How a nanobody grips the tail end of a ThiS family protein

The target is a ThiS family protein from Thalassoglobus, one of a family of small proteins with a ubiquitin-like fold. The binder is a nanobody, a single antibody domain that meets its target mainly through three loops, CDR1, CDR2 and CDR3. Every structure and every binding result here is computed; nothing has been measured in a lab.

Target sequence: MPQIKVEFFGVPRLKAKVPFTHVEAGNVTEMLNALVREVPEFTQACVDEGQLSSECLLSINGVQFTRDVSTPLREGDEVLILSADVGG
Starting nanobody: QVQLQESGGGLVQPGGSLRLSCAASGRIENRYGDSWFRQAPGKEREFVAVAYTRSGRTFYADSVQGRFTVSRDDAKNTVYLQMNSLKPEDTAVYYCAIIEELSEIDFKAYWGQGTQVTVSA

Residues are numbered straight along each chain, not by an antibody scheme. In the starting model, the nanobody sits across a strand-rich face of the target and its C-terminal tail, A84 to G88. In CDR1, the side chain of Y32 hydrogen-bonds to the backbone of the target's D85. In CDR2, Y52 packs on S83, A84 and D85, the backbones of R54 and S55 hydrogen-bond to D85, and F59 packs on G10 and S83. In CDR3, F107 packs on the target's L57, F65, T66 and R67, while I105 lies on R67 and D68 and makes backbone hydrogen bonds to T66 and R67. Framework residues F37, F47 and W111 add greasy contacts, and D62 forms a salt bridge with the target's R13.

Each trial starts from the best design so far, the current lead. Mutations are carried forward only if the new design comes out ahead.

What if CDR3 changes at four places at once, with I99V, E104Y, I105E and K108L? The design is expected to be a far weaker binder. Y104 actually gains contacts, with side-chain hydrogen bonds to the backbones of the target's L52 and S54. E105 keeps isoleucine's contacts but brings a negative charge close to D68, also negative. That repulsion may contribute, though four mutations together can't be told apart.

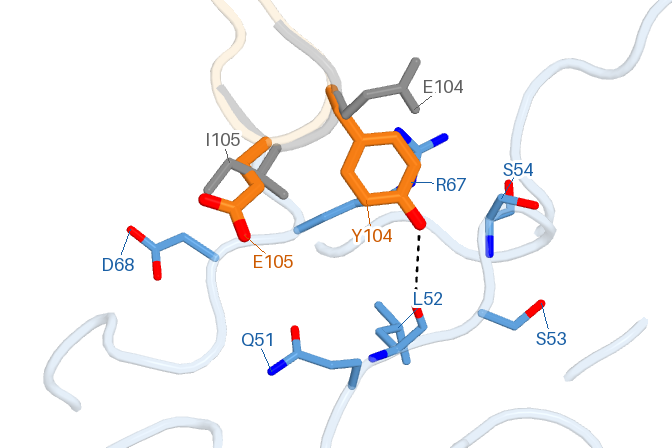
Close-up of I105E and E104Y, with the old side chains in gray, the new ones in orange and the target's residues, including S54, R67 and D68, in blue. The close-ups each come from a single predicted structure, whose polar contacts are dashed; the text follows the consensus of the predictions, so the two can differ.

What does a positive charge do at the same CDR3 position, with I105K alone? It comes out behind in the prediction. The listed contacts do not explain this: K105 still packs on the target's R67 and D68 and keeps its backbone hydrogen bonds to T66 and R67. A likely reason is that a charged side chain suits this packed spot less well than a greasy one.

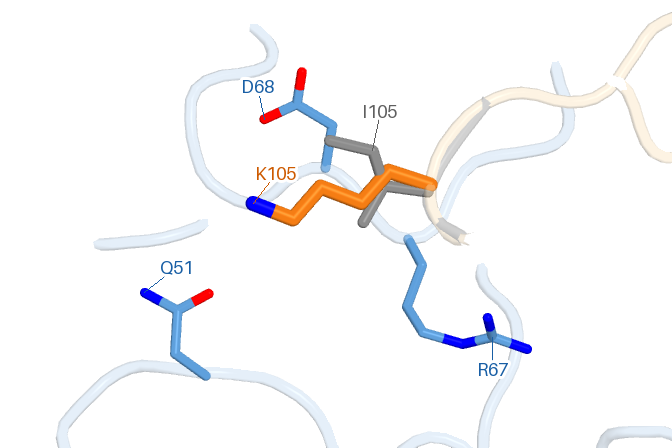
Close-up of I105K beside the target's R67 and D68.

How does the design respond to one mutation in each of CDR1 and CDR2 and two in CDR3: E29P, F59Q, E104P and D106S? This version is expected to be a stronger binder, and all four mutations enter the current lead. F59 packed on the target's G10 and S83; Q59 packs on L82 and S83 and hydrogen-bonds to S83. D106 sat near the like-charged D68, and S106 removes that clash of charge. P104 keeps the backbone hydrogen bond to R67, and position 29 has no steady contact either way. The polar contact and the lost repulsion may both help, but the trial cannot divide the credit.

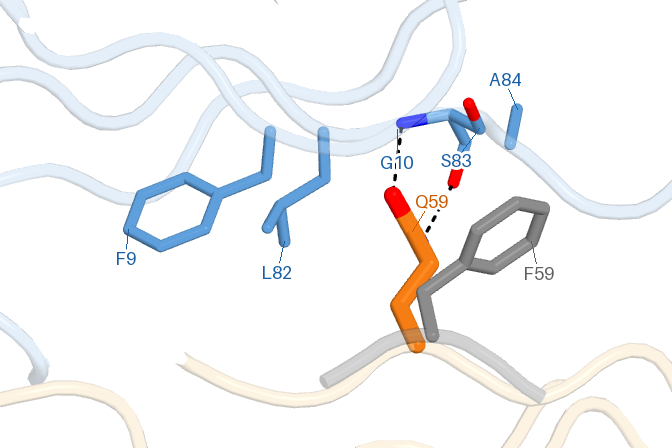
Close-up of F59Q with the target's G10, L82 and S83.

Does a slightly larger side chain matter at the new serine in CDR3, with S106T? The prediction puts it level with the current lead, which stays as it is. S106 makes no steady contact, and T106 only grazes the target's D68. Both are small and uncharged, which probably explains the tie.

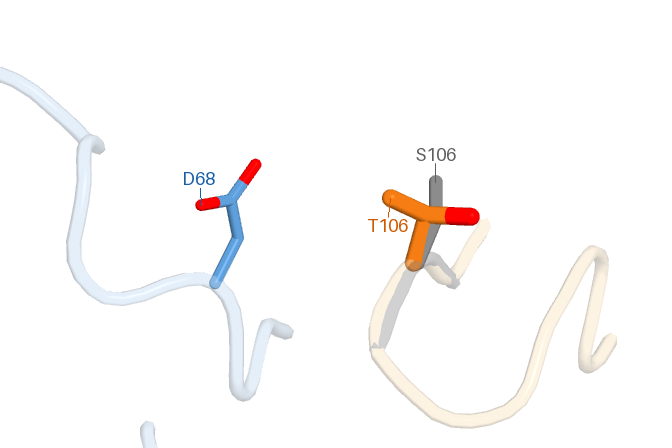
Close-up of S106T near the target's D68.

Can greasier side chains in CDR1 and CDR2 do the work of polar ones, with S35I, R54M, S55A and Q59I? This design is expected to be a far weaker binder, so the lead stands. I35 gains packing on the target's F65, but M54 and A55 lose their backbone hydrogen bonds to D85, and I59 gives up the hydrogen bonds to S83 for packing on G10. Losing so many polar contacts at once plausibly outweighs the added grease, though no single mutation can be blamed.

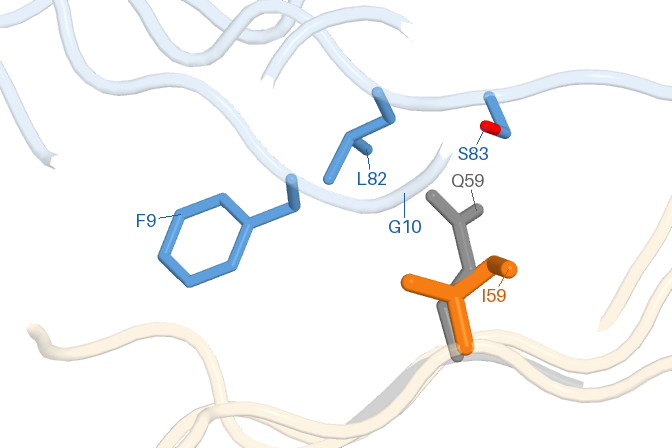
Close-up of Q59I with the target's F9, G10, L82 and S83.

What if the charge is reversed at one CDR2 position, with R57E? The prediction places it far behind. R57 packs on the target's S83 and its side chain hydrogen-bonds to the backbone of A84; E57 loses both and only brushes V86. Glutamate is shorter and negatively charged, a poor stand-in for arginine on a tail that carries an acid of its own, D85.

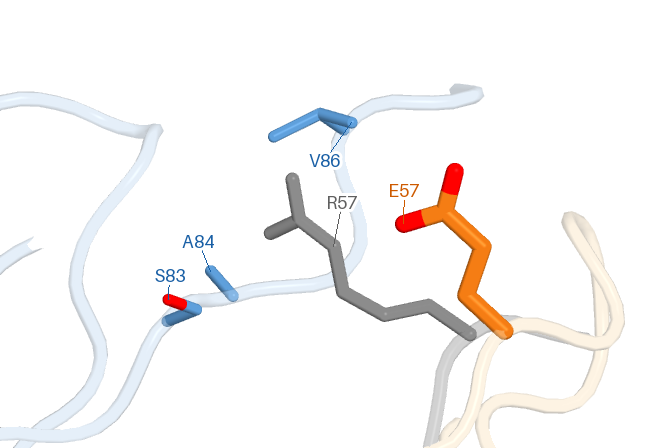
Close-up of R57E with the target's S83, A84 and V86.

How do aromatic side chains fare across CDR2 and CDR3, in a set that pairs Y52H, Q59H and I105W with a return to glutamate, P104E? The set is expected to be a far weaker binder. H52 keeps its hydrogen bond to the backbone of the target's S83 but no longer packs on that residue, and H59 keeps only packing there. W105 loses its contacts with D68, and R57 loses its hydrogen bond to A84. The thinner set of contacts fits the result without singling out a mutation.

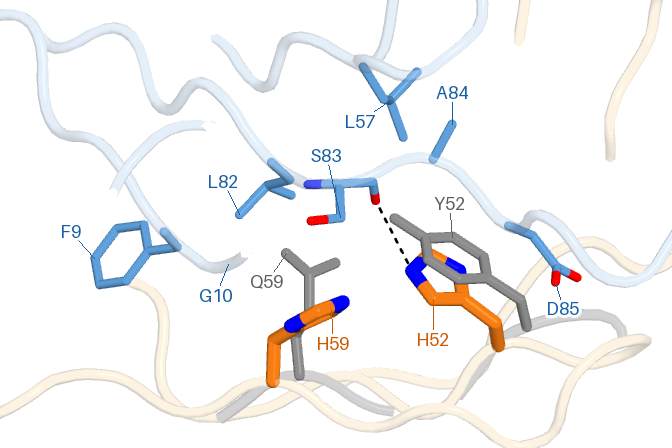
Close-up of Y52H and Q59H with the target's L82, S83, A84 and D85.

What happens when Y32V, R54H, R57F and I105W are combined, touching all three loops? The combination falls far behind in the prediction. V32 has no steady contact where Y32 held the target's D85, and F57 keeps its packing on S83 but not the hydrogen bond to A84. H54 packs on D85 and G88 but loses its backbone hydrogen bond to D85. W105 keeps all of isoleucine's contacts, so the visible losses lie in CDR1 and CDR2, still tangled together.

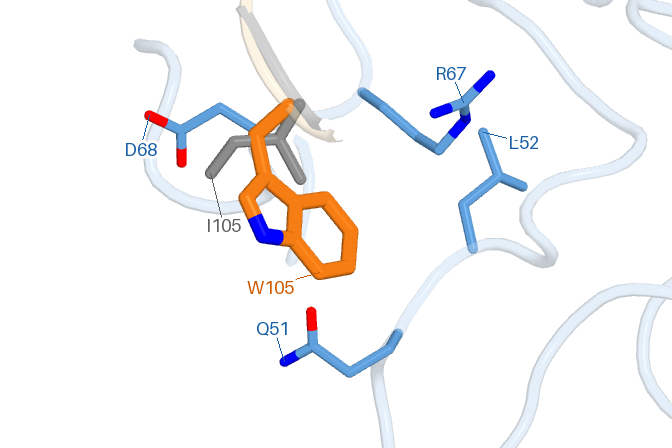
Close-up of I105W with the target's R67 and D68.

Is there room for a bulky greasy residue in CDR2, with S55L? It is expected to be a far weaker binder. S55 makes two kinds of hydrogen bond to the target's D85, one from its backbone and one from its side chain. L55 keeps the first, loses the second and packs on D85 and V86 instead. The likely cost is that a greasy side chain cannot offer a hydrogen bond to the charged D85.

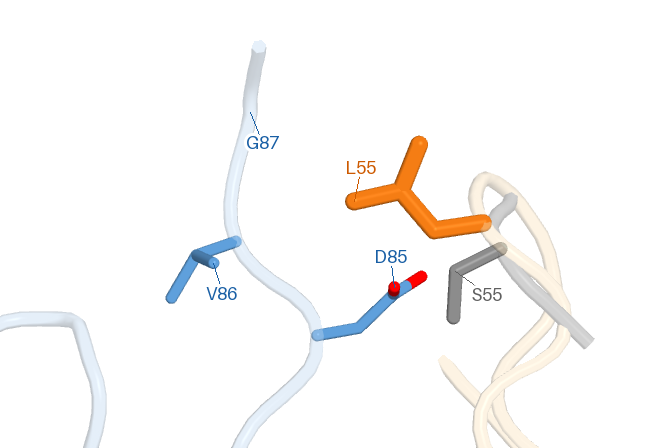
Close-up of S55L with the target's D85, V86 and G87.

Could CDR2 and CDR3 be rebalanced with R57G, Q59F, I99L and P104D? This set comes out behind in the prediction. G57 has no side chain and loses arginine's contacts with the target's S83 and A84, while F59 keeps packing on S83 without the hydrogen bonds. L99 still packs on F65, and D104 keeps the backbone bond to R67. The lost polar contacts in CDR2 are a reasonable suspect, but the trial does not isolate them.

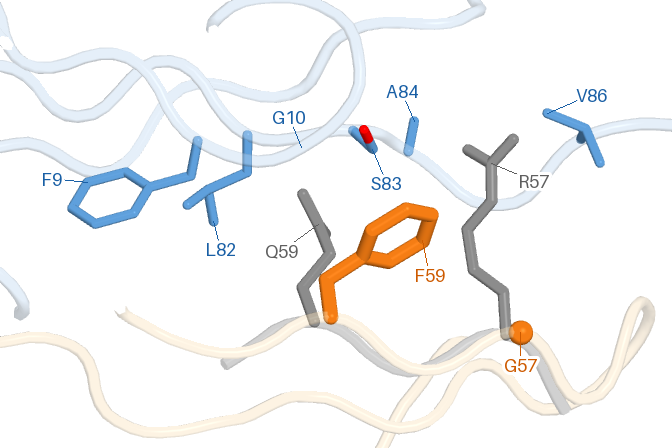
Close-up of Q59F and R57G with the target's L82, S83 and A84.

Does it matter which positive residue sits at position 54 in CDR2, as tested by R54K? The two are predicted to bind about equally well, and the lead keeps its arginine. R54 hydrogen-bonds to D85 through its backbone and to the backbone of G87 through its side chain; K54 keeps only the first. Retaining the positive charge near the acidic D85 may make up for the loss.

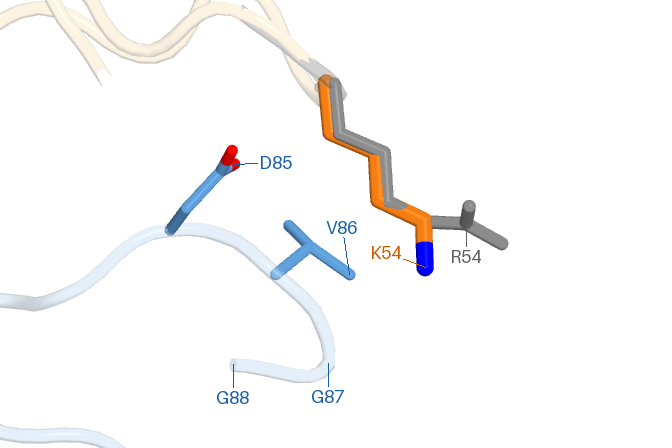
Close-up of R54K with the target's D85, V86 and G87.

How much rests on the CDR1 tyrosine, if Y32A trims it almost to nothing? The mutant is expected to be a far weaker binder. Y32 packs on the target's D85 and hydrogen-bonds to its backbone. With A32 the model no longer settles on a trustworthy arrangement, so new contacts can't be read. Alanine has neither the ring nor the hydroxyl, which likely accounts for the drop.

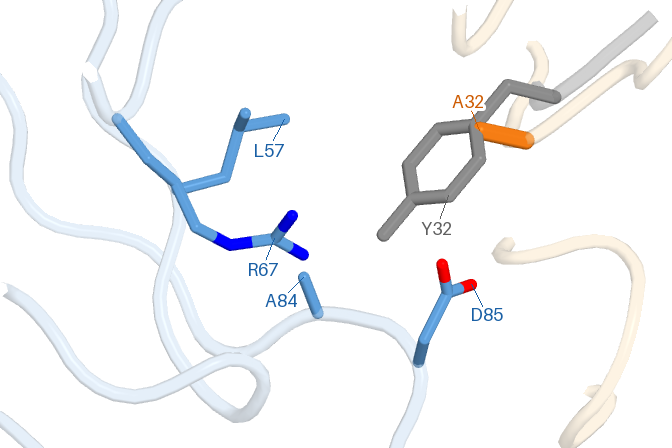
Close-up of Y32A with the target's L57, R67, A84 and D85.

Would a larger aromatic ring serve CDR3 better, with F107W? The prediction puts it far behind. F107 packs on the target's L57, F65, T66 and R67, and the tryptophan model gives no dependable placement to compare. The extra bulk may simply not fit where phenylalanine does.

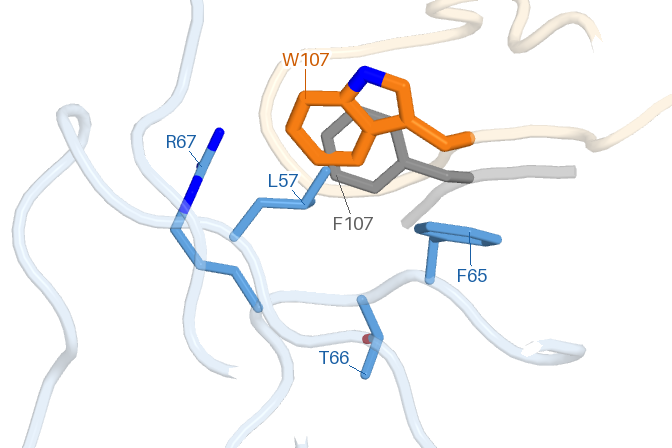
Close-up of F107W with the target's L57, F65, T66 and R67.

What does a long, positive side chain do at position 53 in CDR2, with T53R? It is expected to be a stronger binder, and R53 joins the current lead. The contacts say little: both T53 and R53 only skim the target's D85, though the neighboring Y52 now also packs on L57. A favorable pull between arginine's positive charge and the acidic D85 is a plausible reason.

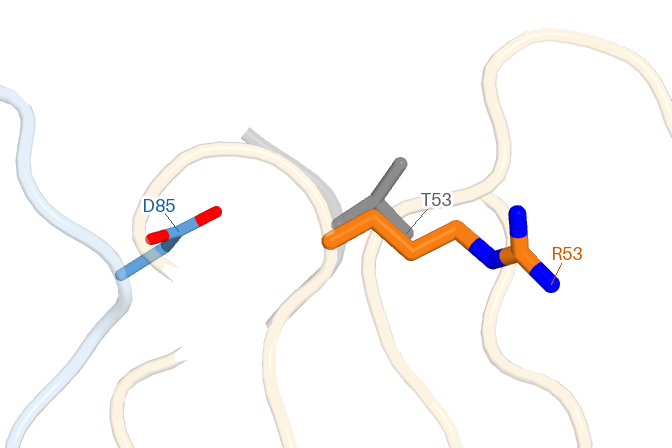
Close-up of T53R near the target's D85.

What if a CDR3 acid loses its charge but keeps its size, with E101Q? The mutant comes out ahead in the prediction, and Q101 is carried forward. E101 has no steady contact, while Q101 lightly touches the target's R67 and G88. Y32 now packs on G88 and hydrogen-bonds to its backbone, although the framework's E44 sits close to the like-charged E78. The added tail contacts may explain the gain, but they are only a partial account.

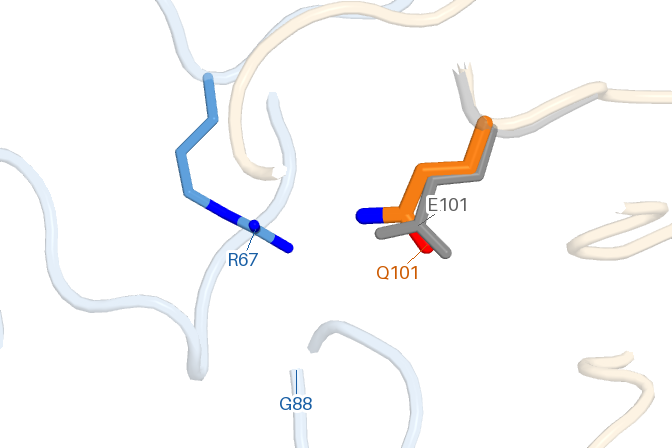
Close-up of E101Q with the target's R67 and G88.

Can a positive charge replace the ring in CDR1, with Y32R? This is expected to be a far weaker binder. R32 forms a salt bridge with the target's D85 and hydrogen-bonds to the backbone of V86, but the tyrosine's contacts with G88 go, and framework R45 lets go of G62. The salt bridge apparently does not repay the loss of the aromatic side chain.

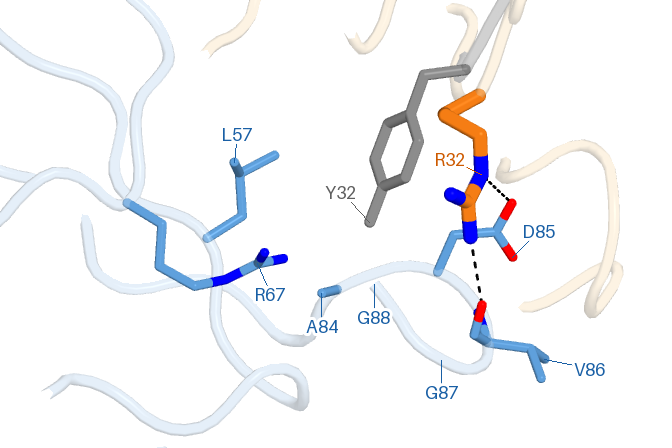
Close-up of Y32R with the target's D85, V86 and G88.

Is greasiness enough at position 107 in CDR3, without the ring, as F107L asks? The leucine version falls behind in the prediction. L107 still packs on the target's L57, F65 and T66 but loses R67, and Y32 loses its contacts with G88. Leucine is smaller and not aromatic, so it probably fills the site less completely.

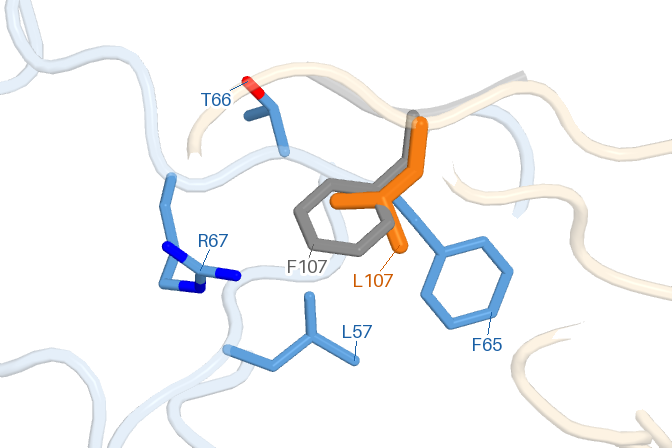
Close-up of F107L with the target's L57, F65, T66 and R67.

Does position 101 in CDR3 gain from a large aromatic side chain, with Q101Y? The outcome is a predicted tie, and glutamine stays in the lead. Q101 lightly touches the target's R67 and G88; Y101 touches only G88, just as lightly. Both are uncharged and neither is firmly held, which may be why the swap matters so little.

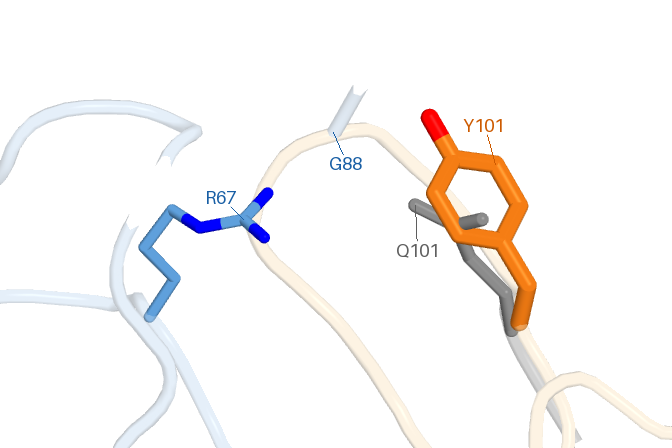
Close-up of Q101Y with the target's R67 and G88.

What if the CDR2 glutamine at position 59 becomes a long, charged residue, with Q59R? The prediction puts this mutant far behind. Q59 packs on the target's L82 and S83 and hydrogen-bonds to the backbone of S83, while R59 barely meets S83. Nearby, Y52 also loses its packing on L57. A bulkier, charged side chain is probably a poor match for this spot.

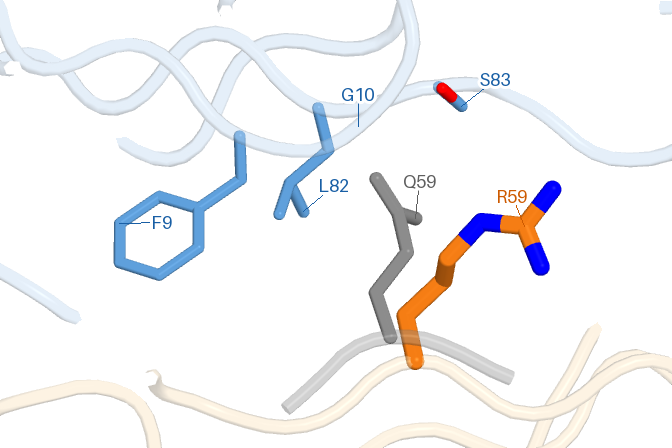
Close-up of Q59R with the target's F9, G10, L82 and S83.

The best design is therefore the lead that carries E29P, T53R, F59Q, E101Q, E104P and D106S. It is predicted to be a far stronger binder than the starting nanobody, with a confidently modelled interface.

Final nanobody: QVQLQESGGGLVQPGGSLRLSCAASGRIPNRYGDSWFRQAPGKEREFVAVAYRRSGRTQYADSVQGRFTVSRDDAKNTVYLQMNSLKPEDTAVYYCAIIEQLSPISFKAYWGQGTQVTVSA

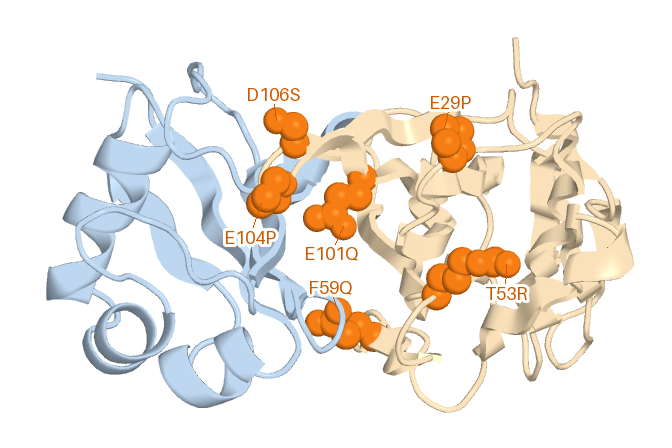
The whole final complex, with the target in pale blue, the binder in pale orange and the side chains that differ from the start as orange spheres.

What does this target want from a binder? The predictions favor an aromatic anchor at each end of the site. Position 32 wants tyrosine, reaching the tail at D85 and G88: alanine and arginine each fail badly alone, and valine fails in a set. Position 107 wants phenylalanine against L57, F65, T66 and R67, since leucine is weaker and tryptophan much weaker in the prediction.

Between them, CDR2 needs polar side chains that suit the tail. Serine at 55 bonds to D85, and leucine there is costly. Arginine at 57 reaches S83 and A84, and glutamate is a poor substitute. At 54, lysine does as well as arginine. Arginine at 53 is favored over threonine, perhaps for its charge. Glutamine at 59 arrived in a winning set, and arginine there does badly; isoleucine, histidine and phenylalanine appear only in losing sets, so their own effects remain uncertain.

In CDR3, position 105 favors isoleucine over lysine, while glutamate and tryptophan were tried only in losing combinations. Position 101 favors an uncharged residue, glutamine or tyrosine, over glutamate. Serine and threonine are equals at 106, and moving aspartate away from D68 may help, though that change came with three others. Proline at 104 likewise has no separate test.

The things to avoid, on these predictions, are trading the CDR2 polar contacts for grease, putting an acid at position 57, and counting on a new salt bridge to replace a well-packed aromatic ring.